A phenylalanine in one loop of the target, an NLP/P60 protein from Pelosinus, offered a large hydrophobic ring for a binder to enclose. The binder was a nanobody of 118 residues, numbered here sequentially along the chain. Every structure and outcome below was computed rather than measured, so binding is only ever a prediction.

The target sequence was: MTIEELIKQVGKPYEQLDSNGKALGCLLPIYLLYPHLPRFDWPDNLGEYMRDMFKKHLQKIELEDIKEGDLLLIRLPFGLVHPAVYIGNDEVIDCMVETSLQKSRLGIYSRIEGVFRCQM

The starting nanobody was: QVQLVESGGGLVQAGGSLRLSCAASGSNSIFDLMGWYRQAPGKQRDFLAVIFISGFTSYADSVKGRFTISRDNAKNTAYLQMNSLKVEDTAVYYCAATENIRSRDLYWGQGTQVTVSS

Backbone model:
């Protein structure tokens, strides 16, 4: 799926599991853009699993080199980890239970833990 | 001004149970996240559990299966049910909360002592 097609998905509802019972939730936009990334059962610590999966399957990128299609891991309170897709112009696509799939300003997030790039 | 007030701490024998409460005062806001940490003497403050306004929860591995977090959104109150307590659970237990999941800042309670005796 292209970035333009991902943006058209804004409003798609949050669902904790996919149709095969695998973890989805906040990973929805990541899997829409990169469906080849591994699927897994909802783990005890989703944040640690996401960190490990991103490090294993993606290239770490410096924040100043971020470009359209790159993935962010964002640190939220209580040690929670939140993934997002950078779509350019200081905007991201992310998904939370309260908002579903949405476009957000990157600047609303105060702590970016890392940036990652899927190699073609 | 938002205040978080913990209650329910105290002395309990190993194997026992306690229920902690965290009540917010001074705010009409329903918190996006409410949670619990603890700090034992000489150790770092450790995450225990968090509950979202939606009811979704996450737990530290060390307490999973023994502790249960819950909340009453109408009262803006969180609870921590602690079962099968061990001497290692002895700590000051802190409530924390935020009105905005995207904020870096947490409101903190003053803490309540939990002491588990053998």
């Amino acid at each position: 799926m292209t970035i333009e097609e991902l943006i058209k998905q804004v409003g798609k509802p949050y669902e904790q599991l996919d149709s095969n019972g695998k973890a989805l939730g906040c990973l929805l936009p990541i899997y829409l853009l990169y469906p080849h990334l591994p699927r897994f059962d909802w783990p005890d610590n989703l944040g640690e699993y996401m960190r490990d999966m991103f490090k294993k399957h993606l290239q770490k990128i410096e924040l100043e080199d971020i470009k359209e299609g790159d993935l962010l891991l964002i640190r939220l309170p209580f040690g929670l980890v939140h993934p997002a897709v950078y779509i350019g112009n200081d905007e991201v696509i992310d998904c939370m239970v309260e908002t579903s799939l949405q476009k957000s300003r990157l600047g609303i997030y105060s702590r970016i833990e890392g940036v990652f790039r899927c190699q073609m | 001004q938002v205040q978080l007030v913990e209650s329910g701490g105290g002395l309990v024998q190993a194997g026992g149970s306690l229920r902690l409460s965290c009540a917010a005062s001074g705010s009409n806001s329903i918190f996006d996240l409410m949670g619990w940490y603890r700090q034992a003497p000489g150790k770092q403050r450790d995450f225990l559990a968090v509950i979202f306004i939606s009811g979704f929860t996450s737990y530290a591995d060390s307490v999973k299966g023994r502790f249960t977090i819950s909340r009453d959104n109408a009262k803006n109150t969180a609870y921590l049910q602690m079962n099968s307590l061990k001497v290692e659970d002895t700590a000051v237990y802190y409530c924390a909360a935020t009105e905005n999941i995207r904020s870096r800042d947490l409101y903190w309670g003053q803490g309540t002592q939990v002491t588990v005796s053998s």

That phenylalanine, Phe78, initially lay against nanobody Leu33, Tyr37, Phe47, Val50, Ala96 and Leu106. The nanobody's CDR2 loop reached target Trp42, Leu80 and Glu98, while CDR3 covered target Leu76, Pro77, Met96 and Ile108 to Ser110. Each round made replacements in the best nanobody so far, the incumbent, and was judged against it.

Against the target, Tyr59→Phe + Leu106→Val made for a far worse predicted binder. Tyr59 in CDR2 had only grazed target Asp44, whereas Leu106 in CDR3 had rested on Pro77 and Phe78. The shorter valine may have left those rings less covered, but the variant could not be placed reliably on the target.

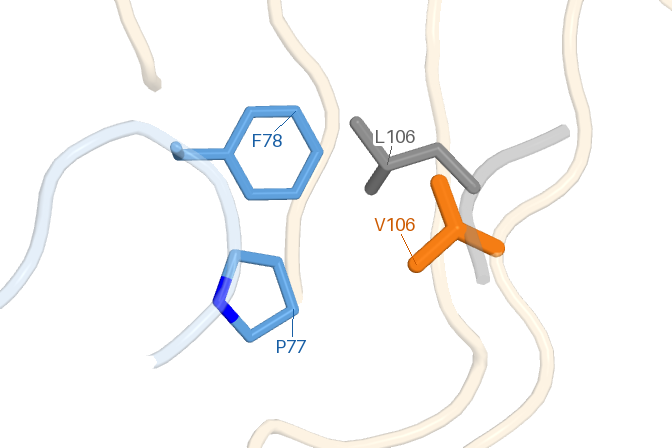
Leu106→Val is shown beside target Pro77 and Phe78, with the old side chain gray, the new one orange and the target's residues blue. Throughout, dashed lines are the polar contacts of just the one model drawn; the text goes by what most predictions agree on, which may be fewer bonds.

Phe52→Val + Tyr59→Asn + Arg102→Ser, applied to the same nanobody, yielded a much looser predicted binder. Phe52 in CDR2 had leaned on target Leu80, and Arg102 in CDR3 had lain along Met96, Ile108 and Tyr109, hydrogen bonding to the tyrosine. Each new side chain was smaller, suggesting lost surface, although no dependable complex emerged to show it.

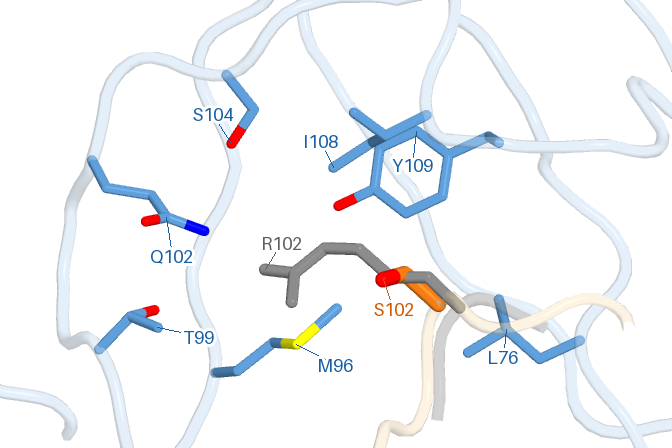
Arg102→Ser is shown near target Met96, Ile108 and Tyr109.

The binder bearing Gly35→Leu + Phe56→Leu + Arg102→Leu fell far below the incumbent in predicted binding. Gly35 in CDR1 sat at the edge of target Phe78, where a side chain might crowd the ring. The other replacements removed an aromatic partner of target Trp42 and the side chain that had bonded to Tyr109. The binding geometry was again uncertain.

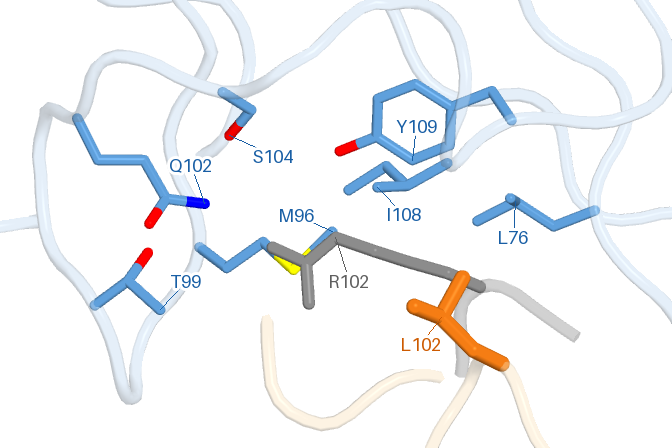
Arg102→Leu is shown with target Met96, Ile108 and Tyr109.

Leu33→Ile + Tyr59→Trp made for a worse predicted binder. Leu33 in CDR1 had touched target Phe78 and Leu80, and isoleucine, branching nearer the backbone, may have fitted them less well. No trustworthy arrangement was found, however, and the bulkier ring near target Asp44 could equally have been responsible.

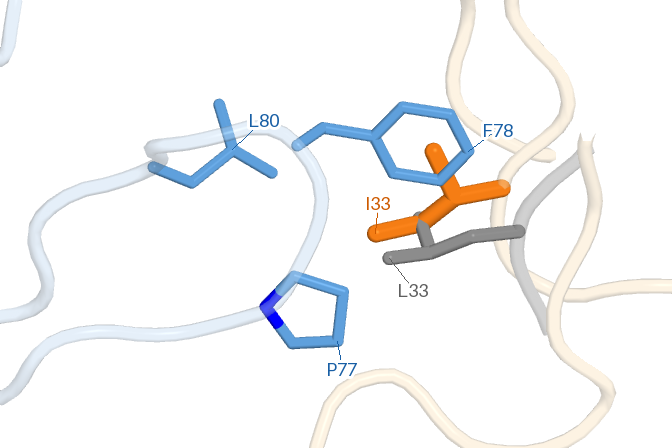
Leu33→Ile is shown beside target Pro77, Phe78 and Leu80.

Ala97→Glu + Thr98→Ser, both in CDR3, yielded a looser binder in the calculation. Serine still met target Pro77, and glutamate, like alanine, only brushed Phe78. Nanobody Ser54 and Asp61 even gained contact with target Glu98 and Asp44, respectively. The contacts did not explain the decline.

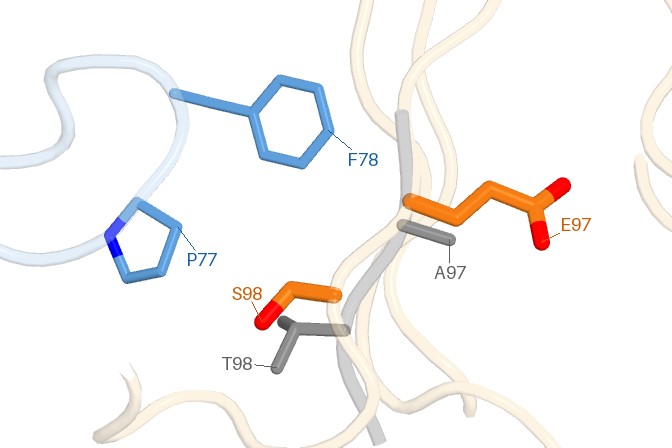
Thr98→Ser and Ala97→Glu are shown near target Pro77 and Phe78.

The binder bearing Phe56→Ser + Ala96→Val + Arg104→Lys was predicted to underperform the incumbent by a wide margin. The replacements removed the ring next to target Trp42, added bulk against Phe78 and shortened the CDR3 side chain touching Ser110. Without a credible complex, their effects could not be separated.

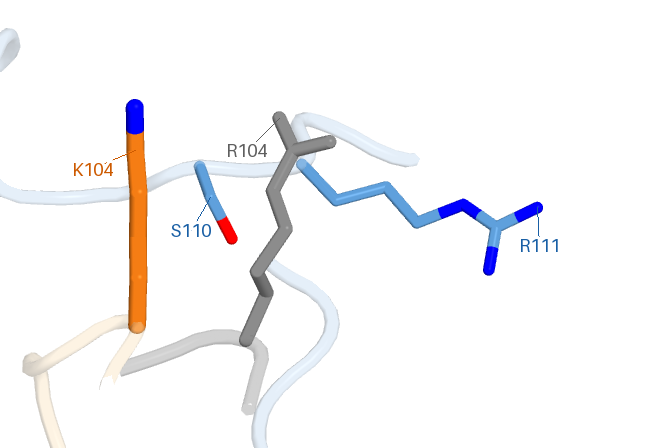
Arg104→Lys is shown beside target Ser110 and Arg111.

Against the target, Ser58→Val + Arg104→Leu made for a better predicted binder, which became the incumbent. Ser58 in CDR2 had made no lasting contact, but valine reached target Leu80, as nanobody Val50 now did too. Where Arg104 had met only Ser110, leucine settled against Arg75, Leu76, Pro77, Ser110 and Arg111. Both replacements plausibly buried more nonpolar surface, and leucine also removed a positive charge near the target's arginines.

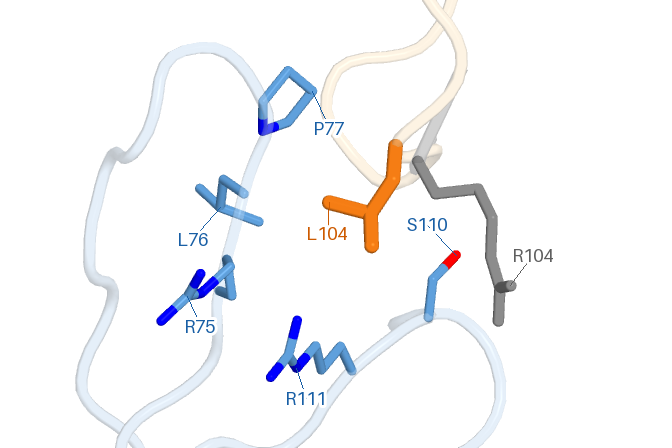
Arg104→Leu is shown among target Arg75, Leu76, Pro77, Ser110 and Arg111.

Met34→Leu + Val50→Met, applied to this new incumbent, yielded a much looser predicted binder. Position 34 in CDR1 stayed marginal to target Phe78, and Met50 in CDR2 kept the valine's contacts with Phe78 and Leu80. Elsewhere, nanobody Leu33, Val58 and Leu104 parted from target Pro77, Leu80 and Leu76, respectively. The longer methionine may have propped the surfaces apart.

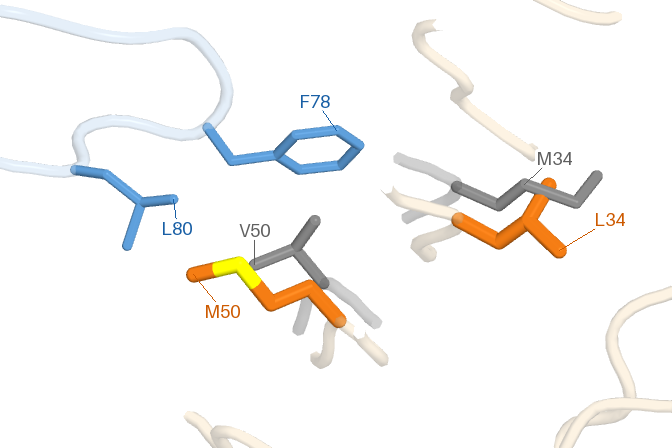
Val50→Met and Met34→Leu are shown near target Phe78 and Leu80.

The binder bearing Arg102→His + Ser103→Gln outperformed the incumbent in predicted binding and succeeded it. Histidine preserved what arginine was doing by this stage, lying against target Ile108 and Tyr109 with a backbone hydrogen bond to Ser110. Glutamine, like serine, only skimmed Pro77 and Ser110. These unchanged CDR3 contacts left the gain unexplained.

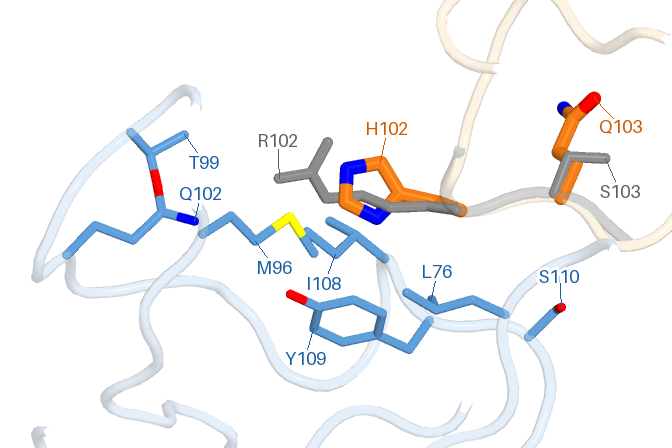
Arg102→His and Ser103→Gln are shown near target Ile108, Tyr109 and Ser110.

Leu33→Trp + Phe52→Lys made for a far worse predicted binder. Tryptophan extended the leucine's contacts from target Pro77 and Phe78 to Leu76 and Leu80, while lysine exchanged packing on Leu80 and Glu98 for a salt bridge to Glu98. However, nanobody Val50, Ile53 and Ile101 lost their hold on target Leu80, Glu98 and Leu76, respectively. The new contacts apparently did not repay the disturbance of an already close fit.

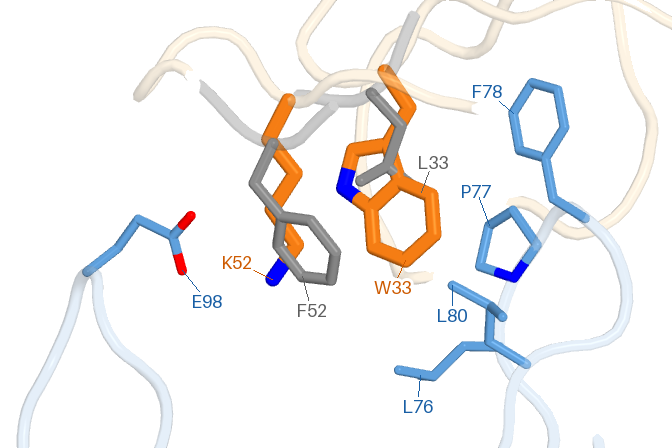
Leu33→Trp and Phe52→Lys are shown with target Leu76, Pro77, Phe78, Leu80 and Glu98.

Gly35→Glu + Phe52→His + Leu104→Met yielded a far looser binder by prediction, with no well-defined complex. Glutamate brought a charge to the edge of target Phe78, histidine offered Leu80 a more polar ring, and methionine replaced the branched side chain against Arg75, Leu76 and Pro77. Any of these could have weakened the packing.

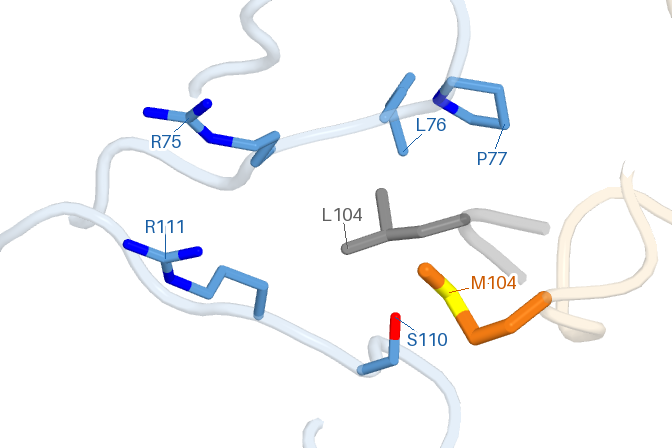
Leu104→Met is shown near target Arg75, Leu76 and Pro77, with the variant laid onto the earlier design's pose.

The binder bearing Phe56→Leu + Leu104→Val + Leu106→Val was computed to bind far less well than the incumbent. Leu56 no longer lay on target Trp42 and Val97, merely grazing Tyr14. Val104 kept only faint contact around Arg75 and Pro77, and Val106 fell short of Phe78. Nanobody Phe52 also lost its packing on target Glu98, and Ser54 its hydrogen bond there. The smaller side chains seemed to lack the necessary reach, hydrophobic though they were.

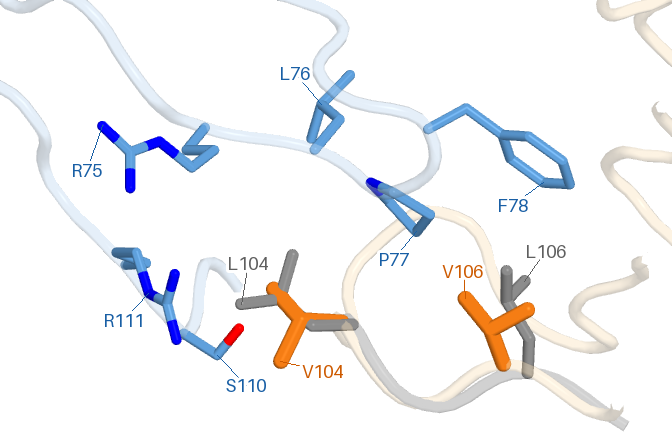
Leu104→Val and Leu106→Val are shown near target Arg75, Pro77 and Phe78.

Against the target, Phe56→Thr + Ala96→Leu + Leu104→Met made for a much poorer predicted binder. Leu96 still touched target Phe78, Met104 retained the leucine's packing and added a backbone hydrogen bond to Ser110, and nanobody Leu106 gained Pro77. Thr56, however, made no persistent contact, and Phe52 slipped from target Glu98. The weakened CDR2 face was a likely cause, though crowding at position 96 remained possible.

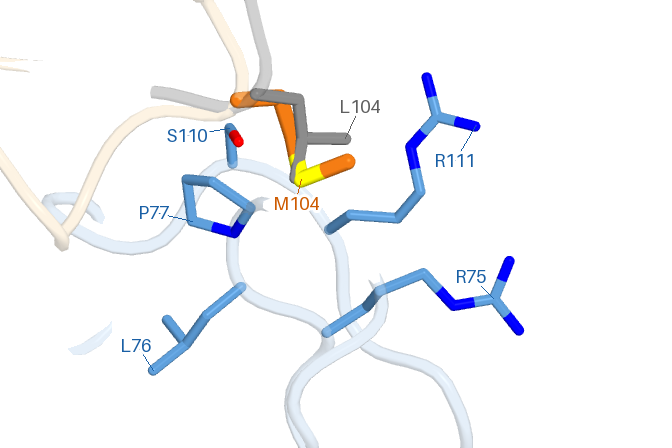
Leu104→Met is shown with target Arg75, Leu76, Pro77 and Ser110.

Ile53→Gln + Ser54→Arg + Ala96→Trp, applied to the incumbent, yielded a much looser predicted binder whose position could not be established. In CDR2, Ile53 had rested on target Glu98, while Ser54 had touched Val97 and hydrogen bonded to Glu98. Arginine complemented that acid in charge but may have been too long, and tryptophan probably took up room needed by Phe78.

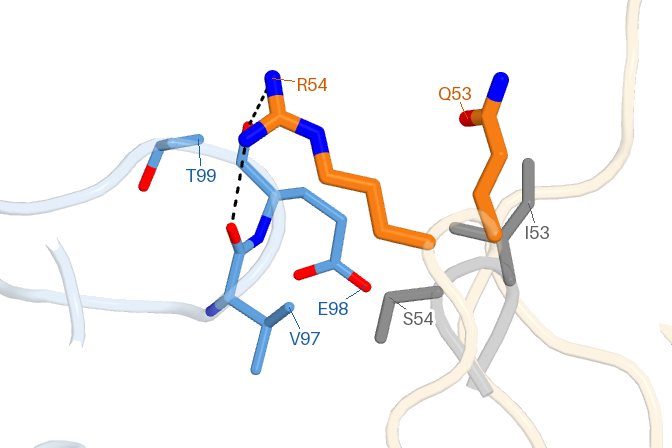
Ser54→Arg and Ile53→Gln are shown beside target Val97, Glu98 and Thr99.

The binder bearing Ile53→Thr + Ile101→Pro + His102→Arg underperformed the incumbent in the prediction. Arginine kept much the same contacts as histidine, but threonine scarcely reached target Glu98, and proline gave up the isoleucine's packing on Leu76 and Met96. Although nanobody Leu106 gained target Pro77, Leu33 lost it, Phe56 left Val97, and Ser54 lost its bond to Glu98. Proline may have both removed a hydrophobic support and bent CDR3.

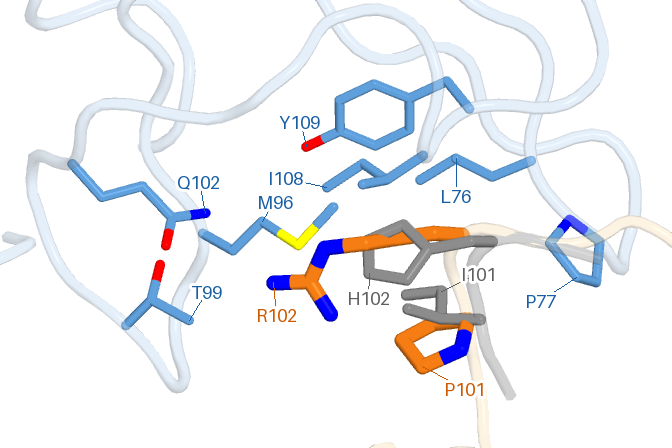
His102→Arg and Ile101→Pro are shown near target Leu76, Met96, Ile108 and Tyr109.

Ile53→Val + Thr57→Ala + Asn100→Asp made for a better predicted binder and was carried forward. Valine touched target Glu98 more lightly than isoleucine had, position 57 in CDR2 stayed clear of the target, and position 100 in CDR3 still only brushed Pro77. The gains lay nearby, where nanobody Phe52 reached target Val97 and Ser54 added a backbone hydrogen bond to Glu98. CDR2 may have settled more closely, though no single replacement could be credited.

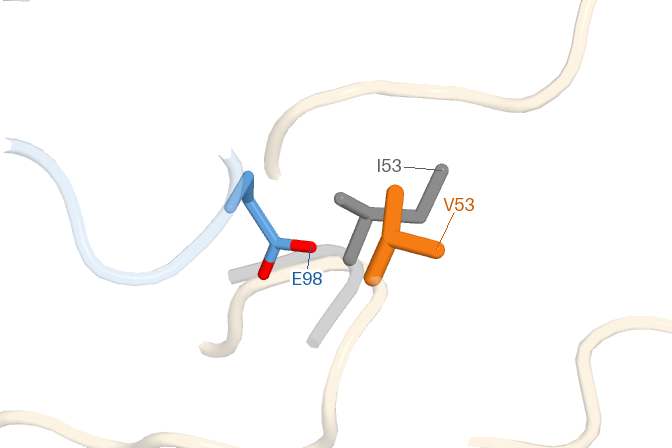
Ile53→Val is shown beside target Glu98.

Gly35→Ser + Phe52→Val + Asp100→Gln yielded a far looser predicted binder, with no reliable placement. Valine was probably too small to span target Leu80, Val97 and Glu98 as the ring had, and even serine may have crowded Phe78. Position 100 had been only peripheral to Pro77.

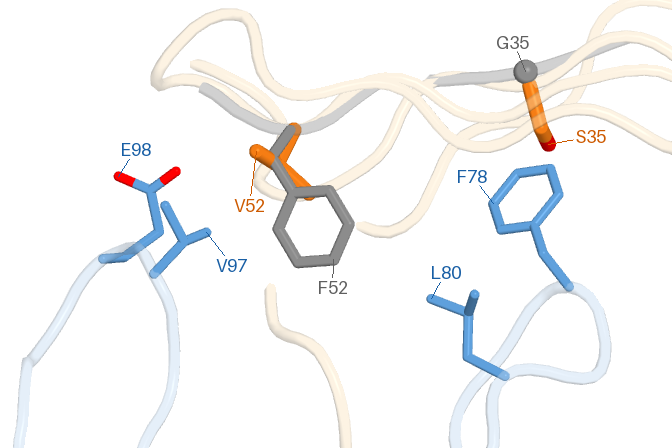
Phe52→Val and Gly35→Ser are shown near target Phe78, Leu80, Val97 and Glu98, with the variant laid onto the earlier design's pose.

The binder bearing Met34→Phe + Gly35→Arg + Val50→Leu trailed the incumbent greatly in predicted binding. Positions 34 and 35 had bordered target Phe78, and Val50 had pressed on both Phe78 and Leu80. The added bulk and charge plausibly obstructed the pocket, but no convincing complex was available to confirm this.

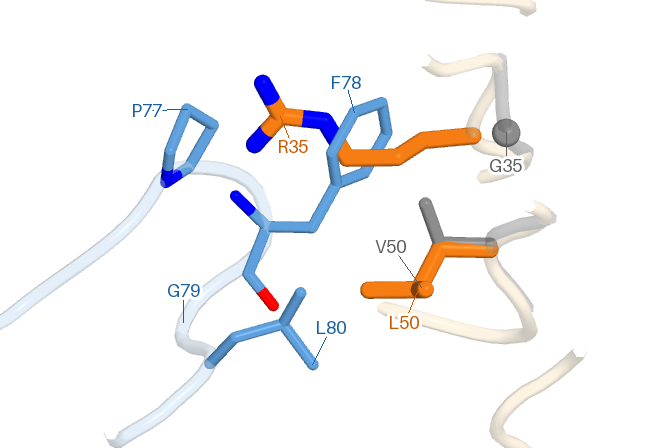
Gly35→Arg and Val50→Leu are shown near target Phe78 and Leu80, with the variant laid onto the earlier design's pose.

The best design overall therefore carried Ile53→Val + Thr57→Ala + Ser58→Val + Asn100→Asp + Arg102→His + Ser103→Gln + Arg104→Leu. It was predicted to bind far better than the starting nanobody, through a confidently modelled interface in which Gln103 now hydrogen bonded to the backbone of target Ile108.

Its sequence was: QVQLVESGGGLVQAGGSLRLSCAASGSNSIFDLMGWYRQAPGKQRDFLAVIFVSGFAVYADSVKGRFTISRDNAKNTAYLQMNSLKVEDTAVYYCAATEDIHQLDLYWGQGTQVTVSS

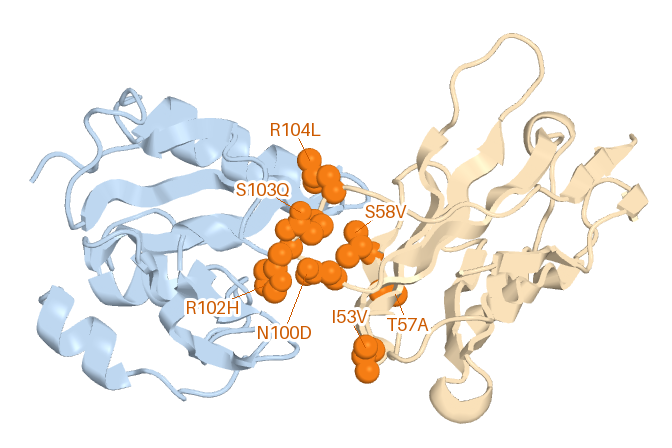
The whole final complex is shown with the target pale blue, the binder pale orange and the side chains that differ from the start as orange spheres.

Because replacements always came in groups, the preference at any one position remained an inference. Taken together, the predictions favored a snug pocket for target Phe78, lined by nanobody Leu33, Tyr37, Phe47, Val50, Ala96 and Leu106, with glycine at 35. In CDR2 they favored aromatic rings at 52 and 56 against target Val97, valine at 58 against Leu80, and a small hydrogen-bonding residue at 54 for Glu98. In CDR3 they favored Thr98, Ile101 and Leu104 over the nonpolar stretch around target Leu76 and Pro77, with His102 and Gln103 beside Ile108 to Ser110. Framework Lys64 supplied a salt bridge to target Asp44, while the like charge of nearby Asp61 went untested. The changes to avoid, by these predictions, were adding bulk at 35, 50 or 96, shortening the leucines at 104 and 106, and trading the CDR2 phenylalanines for smaller or charged residues. Every variant that replaced Tyr59 was also predicted to bind less well, despite that residue's slight contact with the target.